The target was small ribosomal subunit protein bS6 from the Microgenomates group.

Target sequence: MKILKEKRVRSYELTFLVPASLTTVDIAAANTAVLALIKKHGLTITDQEDWGKKELAYPIRFSGKNEREAIYTHLVLEADAATVQAFEQAMYLQPNVIRHLLVQAEDAGTPVEDIKSGREA

Starting nanobody, numbered sequentially along the chain: QVQLQESGGGLVQPGGSLRLSCAASGSGSYFLFMGWYRQAPGKQRELVAAIDYNRITDYADSVKGRFTISRDNAKNTVYLQMNSLKPEDTAVYYCTAESVRYNKRYWGQGTQVTVSS

A model of the two together, with the target as the first chain:
């Protein structure tokens, strides 16, 4: 048996925040570390959006500073569900990530009419 | 897109309690941050309480110990339990949420809280 067609690869959304108060070099290093961690855990990036510097919803105390702005990066990942928990644990250990959000995206197997999102009037 | 619907405001005596709720409609989004700001007449809008998706909280010093923020991620709803209310808590309270999917911050229309003897 070469492939288990029934094995579920699921889609996830990862958003992570790096302090905007870091130098450009340190911001790049933090981003590179997250991307390397994704690869190390065998996750596949299917989309990446660099949202840039944004004002935080409120000031966040991080590493002895009140951070008011962060660099936001949004990724869509594909992963075997068995590996995602280990990846998220490793994300909590990243020293220059203020916050992250890792959630499962809806699968394509759901009927389009039931999931179709449109603008609510 | 996302609409925030606030409820639970009203008139209450000093020392009383109110519970604010804010439900996000327009489903299919995750909210990294949700929270409450307030604005009294002639004053700047100020943070009251905030909570992230992982339930890390932050409070204004003036409400610590009296207010409790919580969220139900399955319902995309944030709550503010306000106890030991004082006249200085009188304000319009605004719900806010930051959507991951739409990379956008949303605001409710506000709900009036009045604390009067």
């Amino acid at each position: 048996m070469k492939i288990l067609k029934e094995k579920r690869v699921r889609s996830y959304e990862l958003t992570f925040l790096v302090p905007a108060s870091l130098t450009t070099v340190d911001i790049a290093a933090a981003n590179t570390a997250v991307l390397a961690l994704i690869k190390k855990h065998g996750l596949t990036i299917t989309d990446q959006e660099d949202w840039g510097k944004k004002e935080l919803a409120y000031p966040i105390r991080f590493s002895g500073k009140n951070e008011r702005e962060a660099i936001y990066t949004h990724l869509v990942l594909e992963a075997d569900a068995a590996t995602v928990q280990a990846f998220e644990q490793a994300m909590y250990l990243q020293p220059n990530v203020i916050r992250h959000l890792l959630v499962q995206a809806e699968d394509a197997g759901t009927p389009v009419e039931d999931i179709k999102s449109g603008r609510e009037a | 897109q996302v609409q925030l619907q606030e409820s639970g405001g009203g008139l209450v005596q000093p020392g009383g309690s109110l519970r604010l709720s804010c439900a996000a409609s327009g489903s299919g989004s995750y909210f990294l941050f949700m929270g409450w700001y307030r604005q009294a007449p002639g004053k700047q809008r100020e943070l009251v309480a905030a909570i992230d998706y992982n339930r890390i909280t932050d409070y204004a010093d003036s409400v610590k110990g009296r207010f409790t923020i919580s969220r139900d991620n399955a319902k995309n709803t944030v709550y503010l339990q306000m106890n030991s209310l004082k006249p200085e808590d009188t304000a319009v309270y605004y719900c806010t949420a930051e959507s991951v999917r739409y990379n956008k911050r949303y605001w409710g229309q506000g709900t009036q809280v009045t604390v009067s003897s």

Every structure and effect described here came from a computational prediction, and none was measured.

The first round tried tyrosine 53 to phenylalanine and aspartate 58 to serine in the binder's CDR2, and predicted binding held steady. In a shifted pose, Phe53 kept target Leu101 but lost Val103, while Ser58 still lay against target Tyr58. Neither change was kept, so the starting design remained the parent sequence.

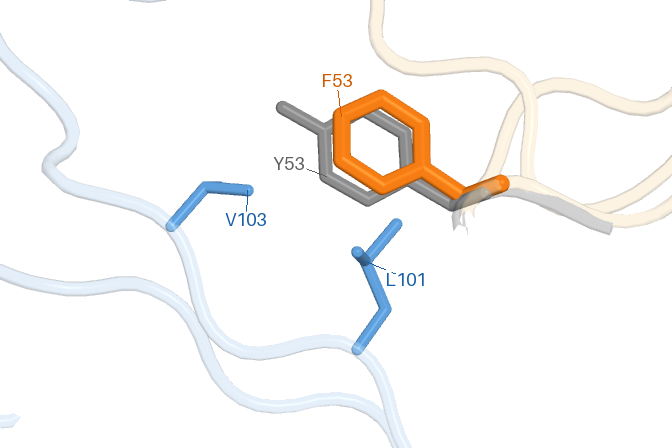
Tyrosine 53 to phenylalanine near target Leu101 and Val103, with the old side chain gray, the new one orange and the target blue. Here and below, any dashes link polar atoms that lie close in one sampled model; the text goes by what most predictions agree on, which may be fewer bonds.

Asparagine 103 to histidine, in CDR3, was expected to leave affinity intact. Histidine preserved the contact with target Trp51 but gave up a hydrogen bond to Lys54, and new packing by binder Val100 may have compensated. The parent sequence stayed.

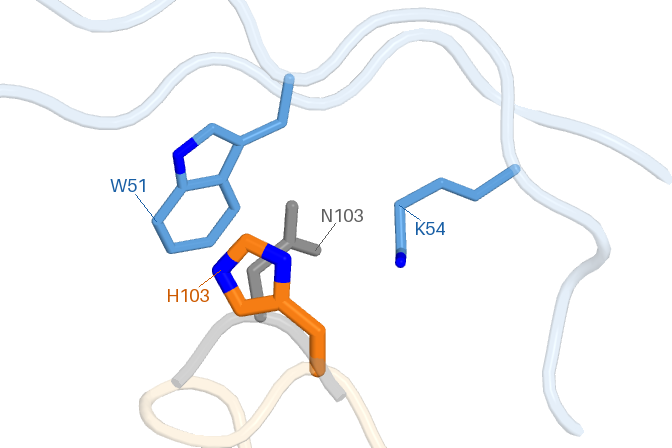
Asparagine 103 to histidine, with target Trp51 and Lys54.

Pairing tyrosine 30 to glutamate in CDR1 with aspartate 52 to glutamate in CDR2 left the modelled interaction about as strong. Glu30 lost the hydrogen bond to the target's Gln104 backbone and only grazed Val103, while Glu52 retained the salt bridge to target Arg99. The binder shifted and found polar contacts elsewhere, possibly offsetting its losses. Neither change was carried forward.

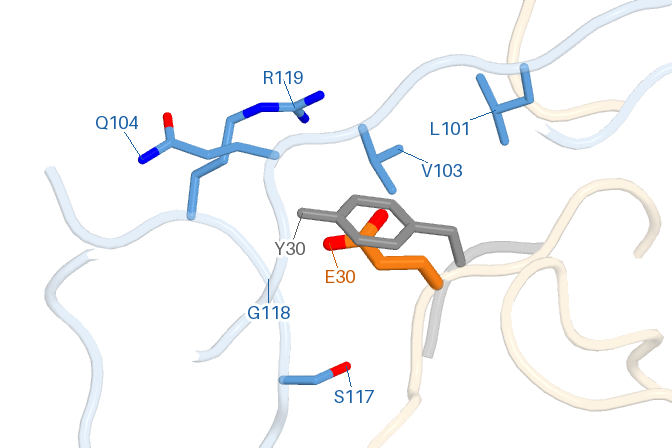
Tyrosine 30 to glutamate near target Leu101, Val103 and Gln104.

The variant with aspartate 52 to serine was predicted to be affinity-lowering. Short, neutral serine hardly reached target Arg99 and could not replace the salt bridge, suggesting that the negative charge was useful. Asp52 stayed.

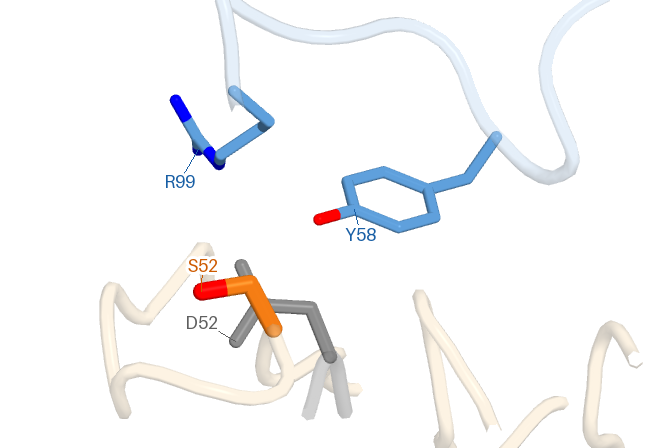
Aspartate 52 to serine, with target Tyr58 and Arg99.

Next came leucine 32 to valine in CDR1 and arginine 105 to threonine in CDR3, and predicted binding dropped sharply. Leu32 had rested on target Leu17 and Leu101, whereas valine merely brushed Leu101. Thr105 lost both the contact with target Ala57 and the hydrogen bond to the Glu55 backbone. Either shortened side chain could have been responsible, and both were discarded.

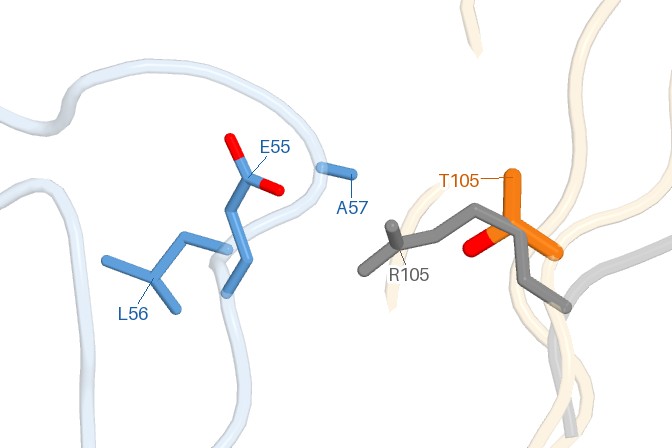
Arginine 105 to threonine near target Glu55, Leu56 and Ala57.

Changing glutamate 98 to leucine, valine 100 to proline and asparagine 103 to proline, all in CDR3, was expected to lower affinity greatly. The pose moved, Leu98 could not hydrogen bond to target Tyr72, and Pro103 lost target Trp51 and the bond to Lys54. Pro100 still reached target Leu101, but two prolines may have constrained the loop unfavorably. The set was dropped.

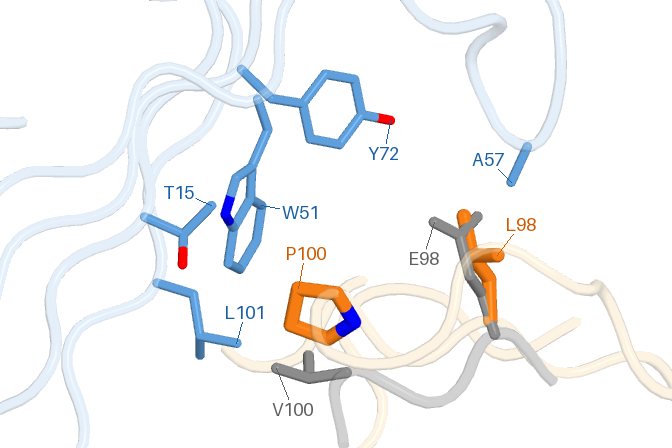
Valine 100 to proline and glutamate 98 to leucine near target Thr15, Ala57, Tyr72 and Leu101, with the old binder overlaid on the new pose.

Arginine 105 to leucine strengthened the modelled interaction. Leucine gave up the bond to the target's Glu55 backbone but stayed against Ala57, and binder Asn103 gained packing with target Lys54. A nonpolar side chain plausibly suited alanine's methyl group better than a flexible, charged one. Leu105 entered the parent sequence.

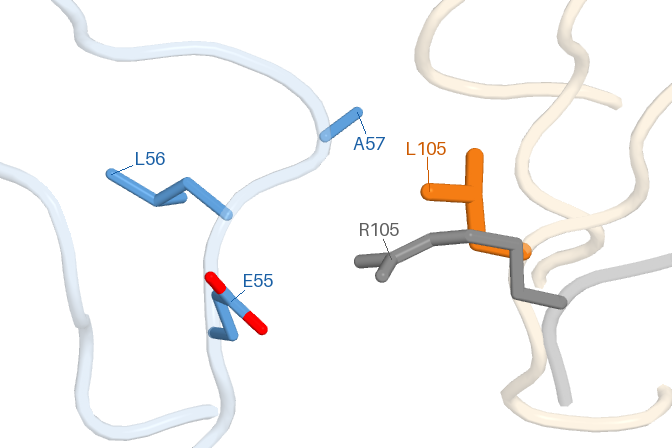
Arginine 105 to leucine near target Glu55, Leu56 and Ala57.

The CDR2 variant with arginine 55 to leucine and threonine 57 to alanine was computed to be affinity-enhancing. Neither position touched the target consistently before or after, so the contacts did not explain the gain. Both changes were kept.

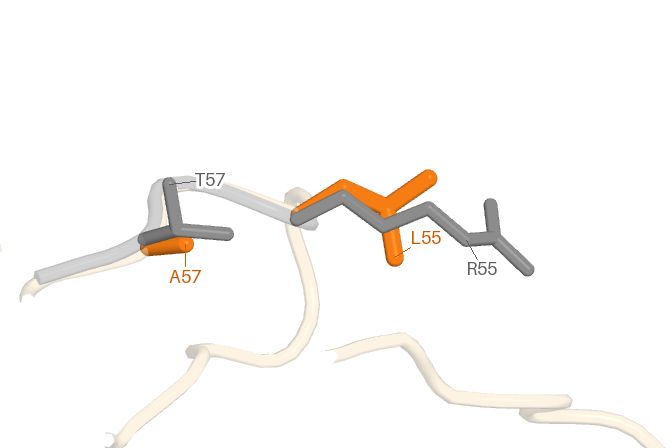
Arginine 55 to leucine and threonine 57 to alanine, with no target residue close enough to draw.

With glycine 28 to leucine, leucine 32 to isoleucine and aspartate 52 to glutamine, predicted binding fell steeply. Position 28 in CDR1 made no lasting contact either way. Ile32 lost target Leu17, and neutral Gln52 lay against target Arg99 without a salt bridge. Both losses echoed earlier rounds, though their shares could not be separated, and nothing was kept.

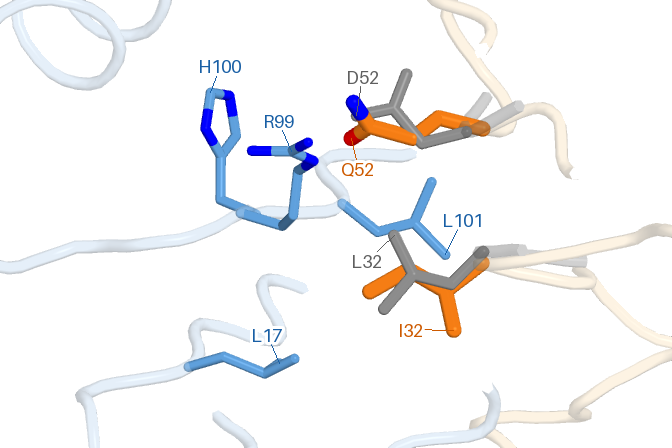
Leucine 32 to isoleucine and aspartate 52 to glutamine, with target Leu17, Arg99 and Leu101.

Tyrosine 30 to aspartate was expected to lower affinity substantially and was rejected. Tyrosine had covered target Val103 and bonded to the Gln104 backbone, while aspartate only skimmed Leu101. A short acid seemed poorly suited to this nonpolar patch. Glutamate had been tolerated here, but alongside another change and in a shifted pose.

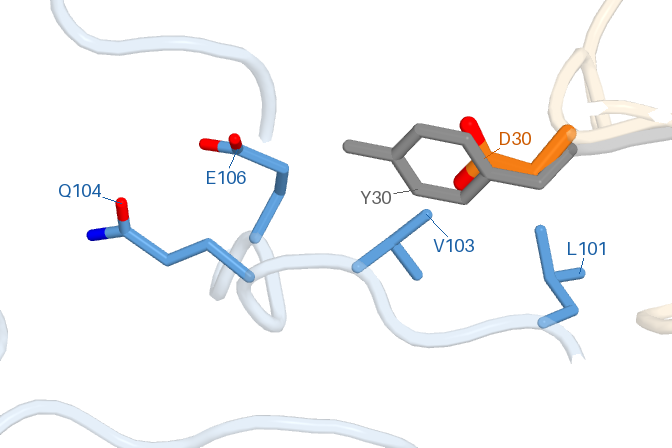
Tyrosine 30 to aspartate near target Leu101, Val103 and Gln104.

Combining aspartate 52 to glutamate with tyrosine 53 to phenylalanine greatly weakened the modelled interaction. Both positions kept their contacts, but binder Asn54 lost its bond to the target's His100 backbone, and binder Asp58 came away from target Tyr58. Each change had been tolerated in another combination, so the cost may have come from disturbing these neighbors. The parent sequence stood.

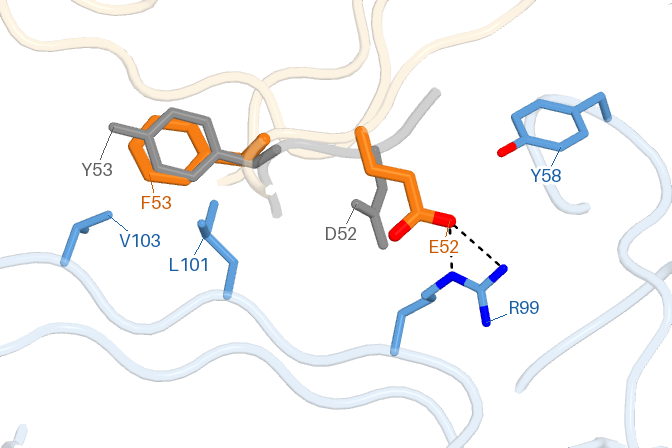
Tyrosine 53 to phenylalanine and aspartate 52 to glutamate, with target Tyr58, Arg99, Leu101 and Val103.

Tyrosine 30 to arginine was predicted to be affinity-lowering and was set aside. Arginine reproduced tyrosine's contacts and added a salt bridge to target Glu106. However, binder Asn103 lost target Trp51 and binder Leu105 lost target Ala57, which may have outweighed the new charge pair.

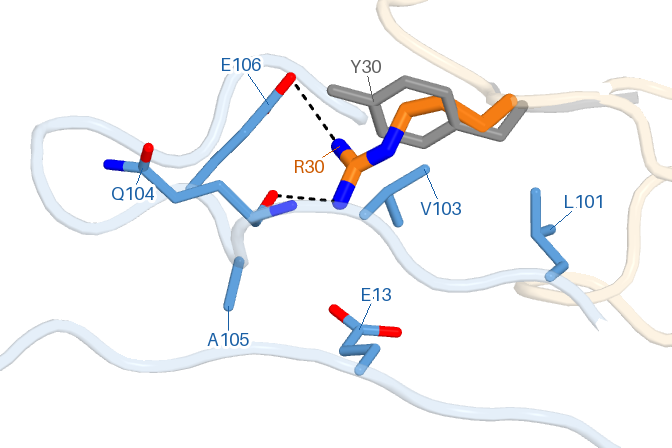
Tyrosine 30 to arginine near target Val103, Gln104 and Glu106.

Another round tried tyrosine 30 to arginine with leucine 32 to phenylalanine and asparagine 103 to glutamine, and predicted binding rose. Phe32 kept target Leu17 and Leu101 and extended to Thr15, Arg99 and His100. Arg30 held tyrosine's contacts, while Gln103 kept target Trp51 but let go of Lys54. The ring's broader coverage of the target's strands was a plausible cause, although no variant isolated it. All three changes joined the parent sequence.

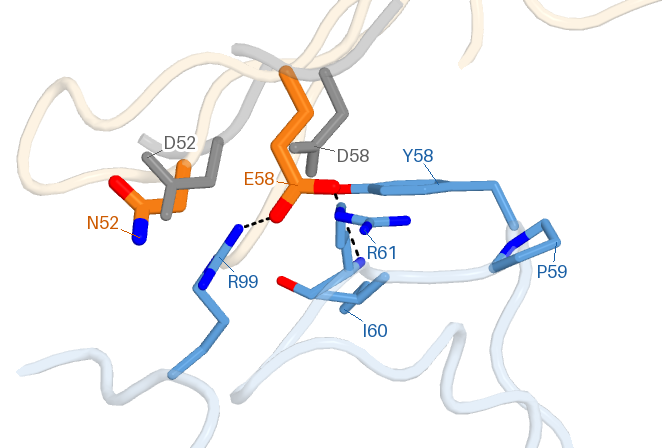
Aspartate 58 to glutamate and aspartate 52 to asparagine, with target Tyr58 and Arg99.

Just before that combination, a round on the earlier parent sequence had tried aspartate 52 to asparagine, aspartate 58 to glutamate and glutamate 98 to proline, which was expected to lower affinity greatly. Both aspartates had formed salt bridges with target Arg99, and Glu98 had bonded to target Tyr72. The variant gave no reliable pose from which to read new contacts, and it was discarded.

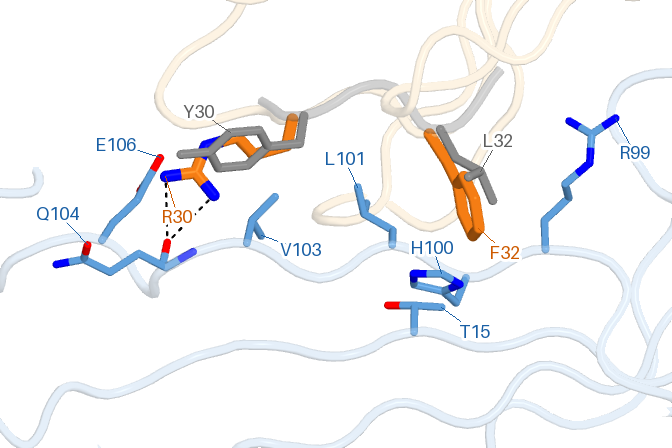
Leucine 32 to phenylalanine and tyrosine 30 to arginine, with target Thr15, Arg99, His100, Leu101 and Val103.

Changing phenylalanine 32 to leucine, glutamine 103 to glycine and leucine 105 to tyrosine severely weakened the modelled interaction. In a shifted pose, Leu32 covered only target Leu17 and Leu101. Gly103 traded target Trp51 for a backbone hydrogen bond to Lys54, while Tyr105 stayed on target Ala57. Lost packing was the likely cost, and none of the changes was kept.

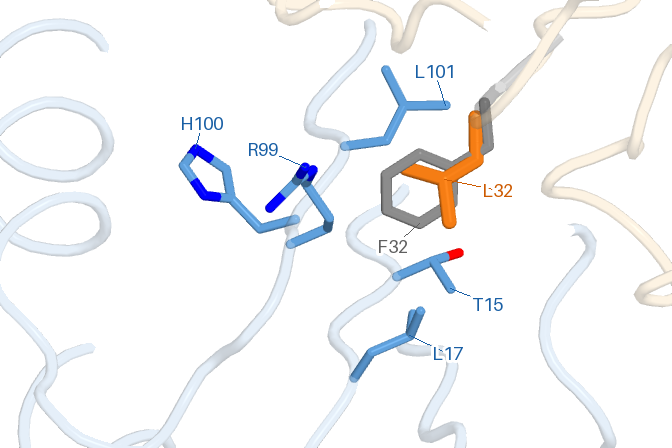
Phenylalanine 32 to leucine, with target Thr15, Leu17, Arg99, His100 and Leu101.

The variant with tyrosine 53 to valine and glutamate 98 to phenylalanine was computed to be strongly affinity-lowering and was dropped. It removed the ring lying on target Leu101 and Val103 along with the hydrogen bond partner for target Tyr72. No dependable pose emerged, so the cause remained uncertain.

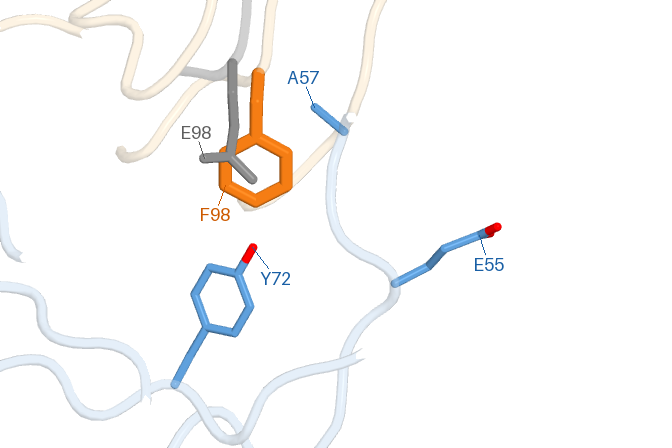
Glutamate 98 to phenylalanine near target Glu55, Ala57 and Tyr72.

With phenylalanine 32 to tryptophan, asparagine 54 to glycine and aspartate 58 to glutamate, predicted binding dropped. Tryptophan reached the same residues as phenylalanine. Gly54 lost hydrogen bonds to target Tyr92 and the His100 backbone, and Glu58 kept the salt bridge to target Arg99 but lost the hydrogen bond to Tyr58. Those missing CDR2 bonds offered the simplest explanation, and the parent sequence stayed.

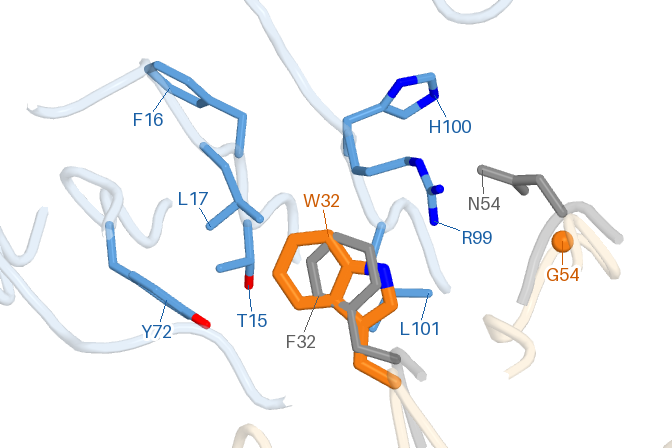
Phenylalanine 32 to tryptophan and asparagine 54 to glycine near target Leu17, Arg99, His100 and Leu101.

Glutamine 103 to proline together with leucine 105 to arginine was expected to lower affinity sharply. Pro103 still met target Trp51, and Arg105 kept target Ala57 while bonding to the Leu56 backbone. Elsewhere, binder Asn54 lost packing with target Tyr92, as did binder Val100 with target Trp51. The contacts hardly explained so large a fall, though it agreed with the earlier preference for Leu105. Both changes were rejected.

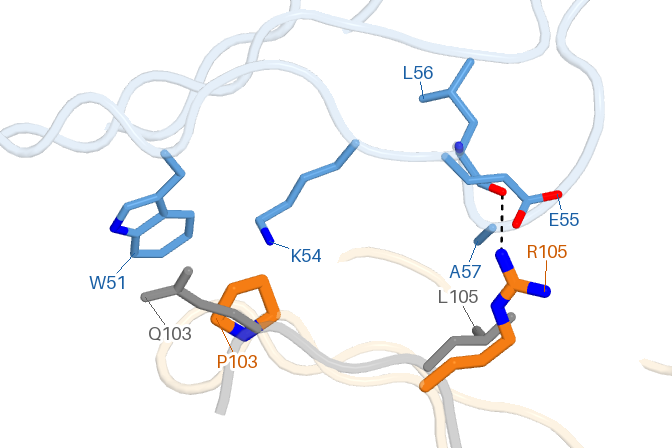
Glutamine 103 to proline and leucine 105 to arginine, with target Trp51, Lys54, Leu56 and Ala57.

Serine 29 to isoleucine in CDR1, paired with glutamate 98 to glycine, greatly weakened the modelled interaction and was not kept. Ser29 had only brushed target Glu106, whereas Glu98 had bonded to target Tyr72. That made Glu98 the likelier loss, but the variant could not be placed on the target with confidence.

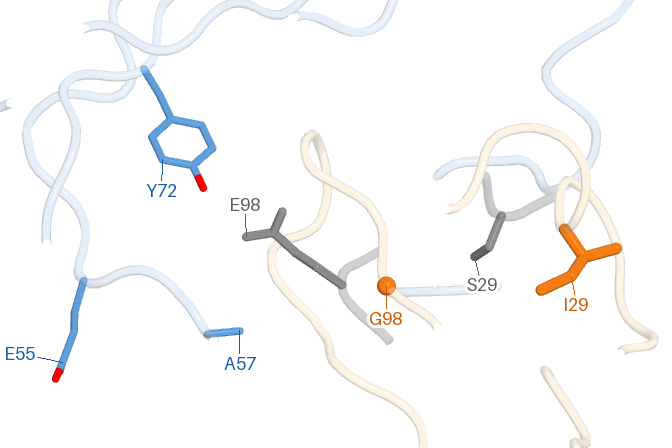
Glutamate 98 to glycine and serine 29 to isoleucine, with target Glu55, Ala57 and Tyr72.

The best design overall carried Arg30, Phe32, Leu55, Ala57, Gln103 and Leu105. It had a confidently modelled interface and was predicted to bind far better than the starting nanobody.

Final sequence: QVQLQESGGGLVQPGGSLRLSCAASGSGSRFFFMGWYRQAPGKQRELVAAIDYNLIADYADSVKGRFTISRDNAKNTVYLQMNSLKPEDTAVYYCTAESVRYQKLYWGQGTQVTVSS

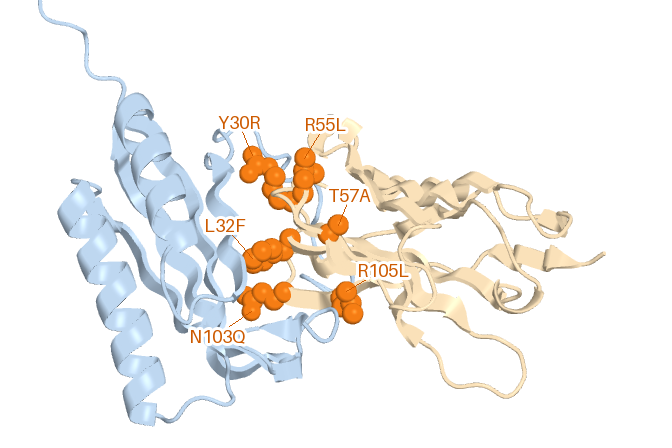
The final complex, with the target pale blue, the binder pale orange and side chains that differ from the start as orange spheres.

For this target, the predictions favored broad nonpolar coverage of the strands bearing Leu17, Leu101 and Val103, supplied by binder Phe32 and Tyr53. Binder position 30 did best with a side chain long enough to reach target Val103 and Gln104, although arginine succeeded only in combination. In CDR2 they favored aspartates at 52 and 58 facing target Arg99, with Asn54 providing hydrogen bonds. In CDR3 they favored Glu98 against target Tyr72, a side chain at 103 on target Trp51, and leucine at 105 on target Ala57. Binder Leu55 and Ala57 helped as a pair without steady contact, while binder Phe33, Tyr37, Leu47 and Ala50 held the target loop around Tyr58 and were never varied.

The predictions argued against neutralizing binder position 52 or putting aspartate at 30. On evidence from combined changes only, they also disfavored valine or isoleucine at 32, prolines in CDR3 and every replacement tried for Glu98.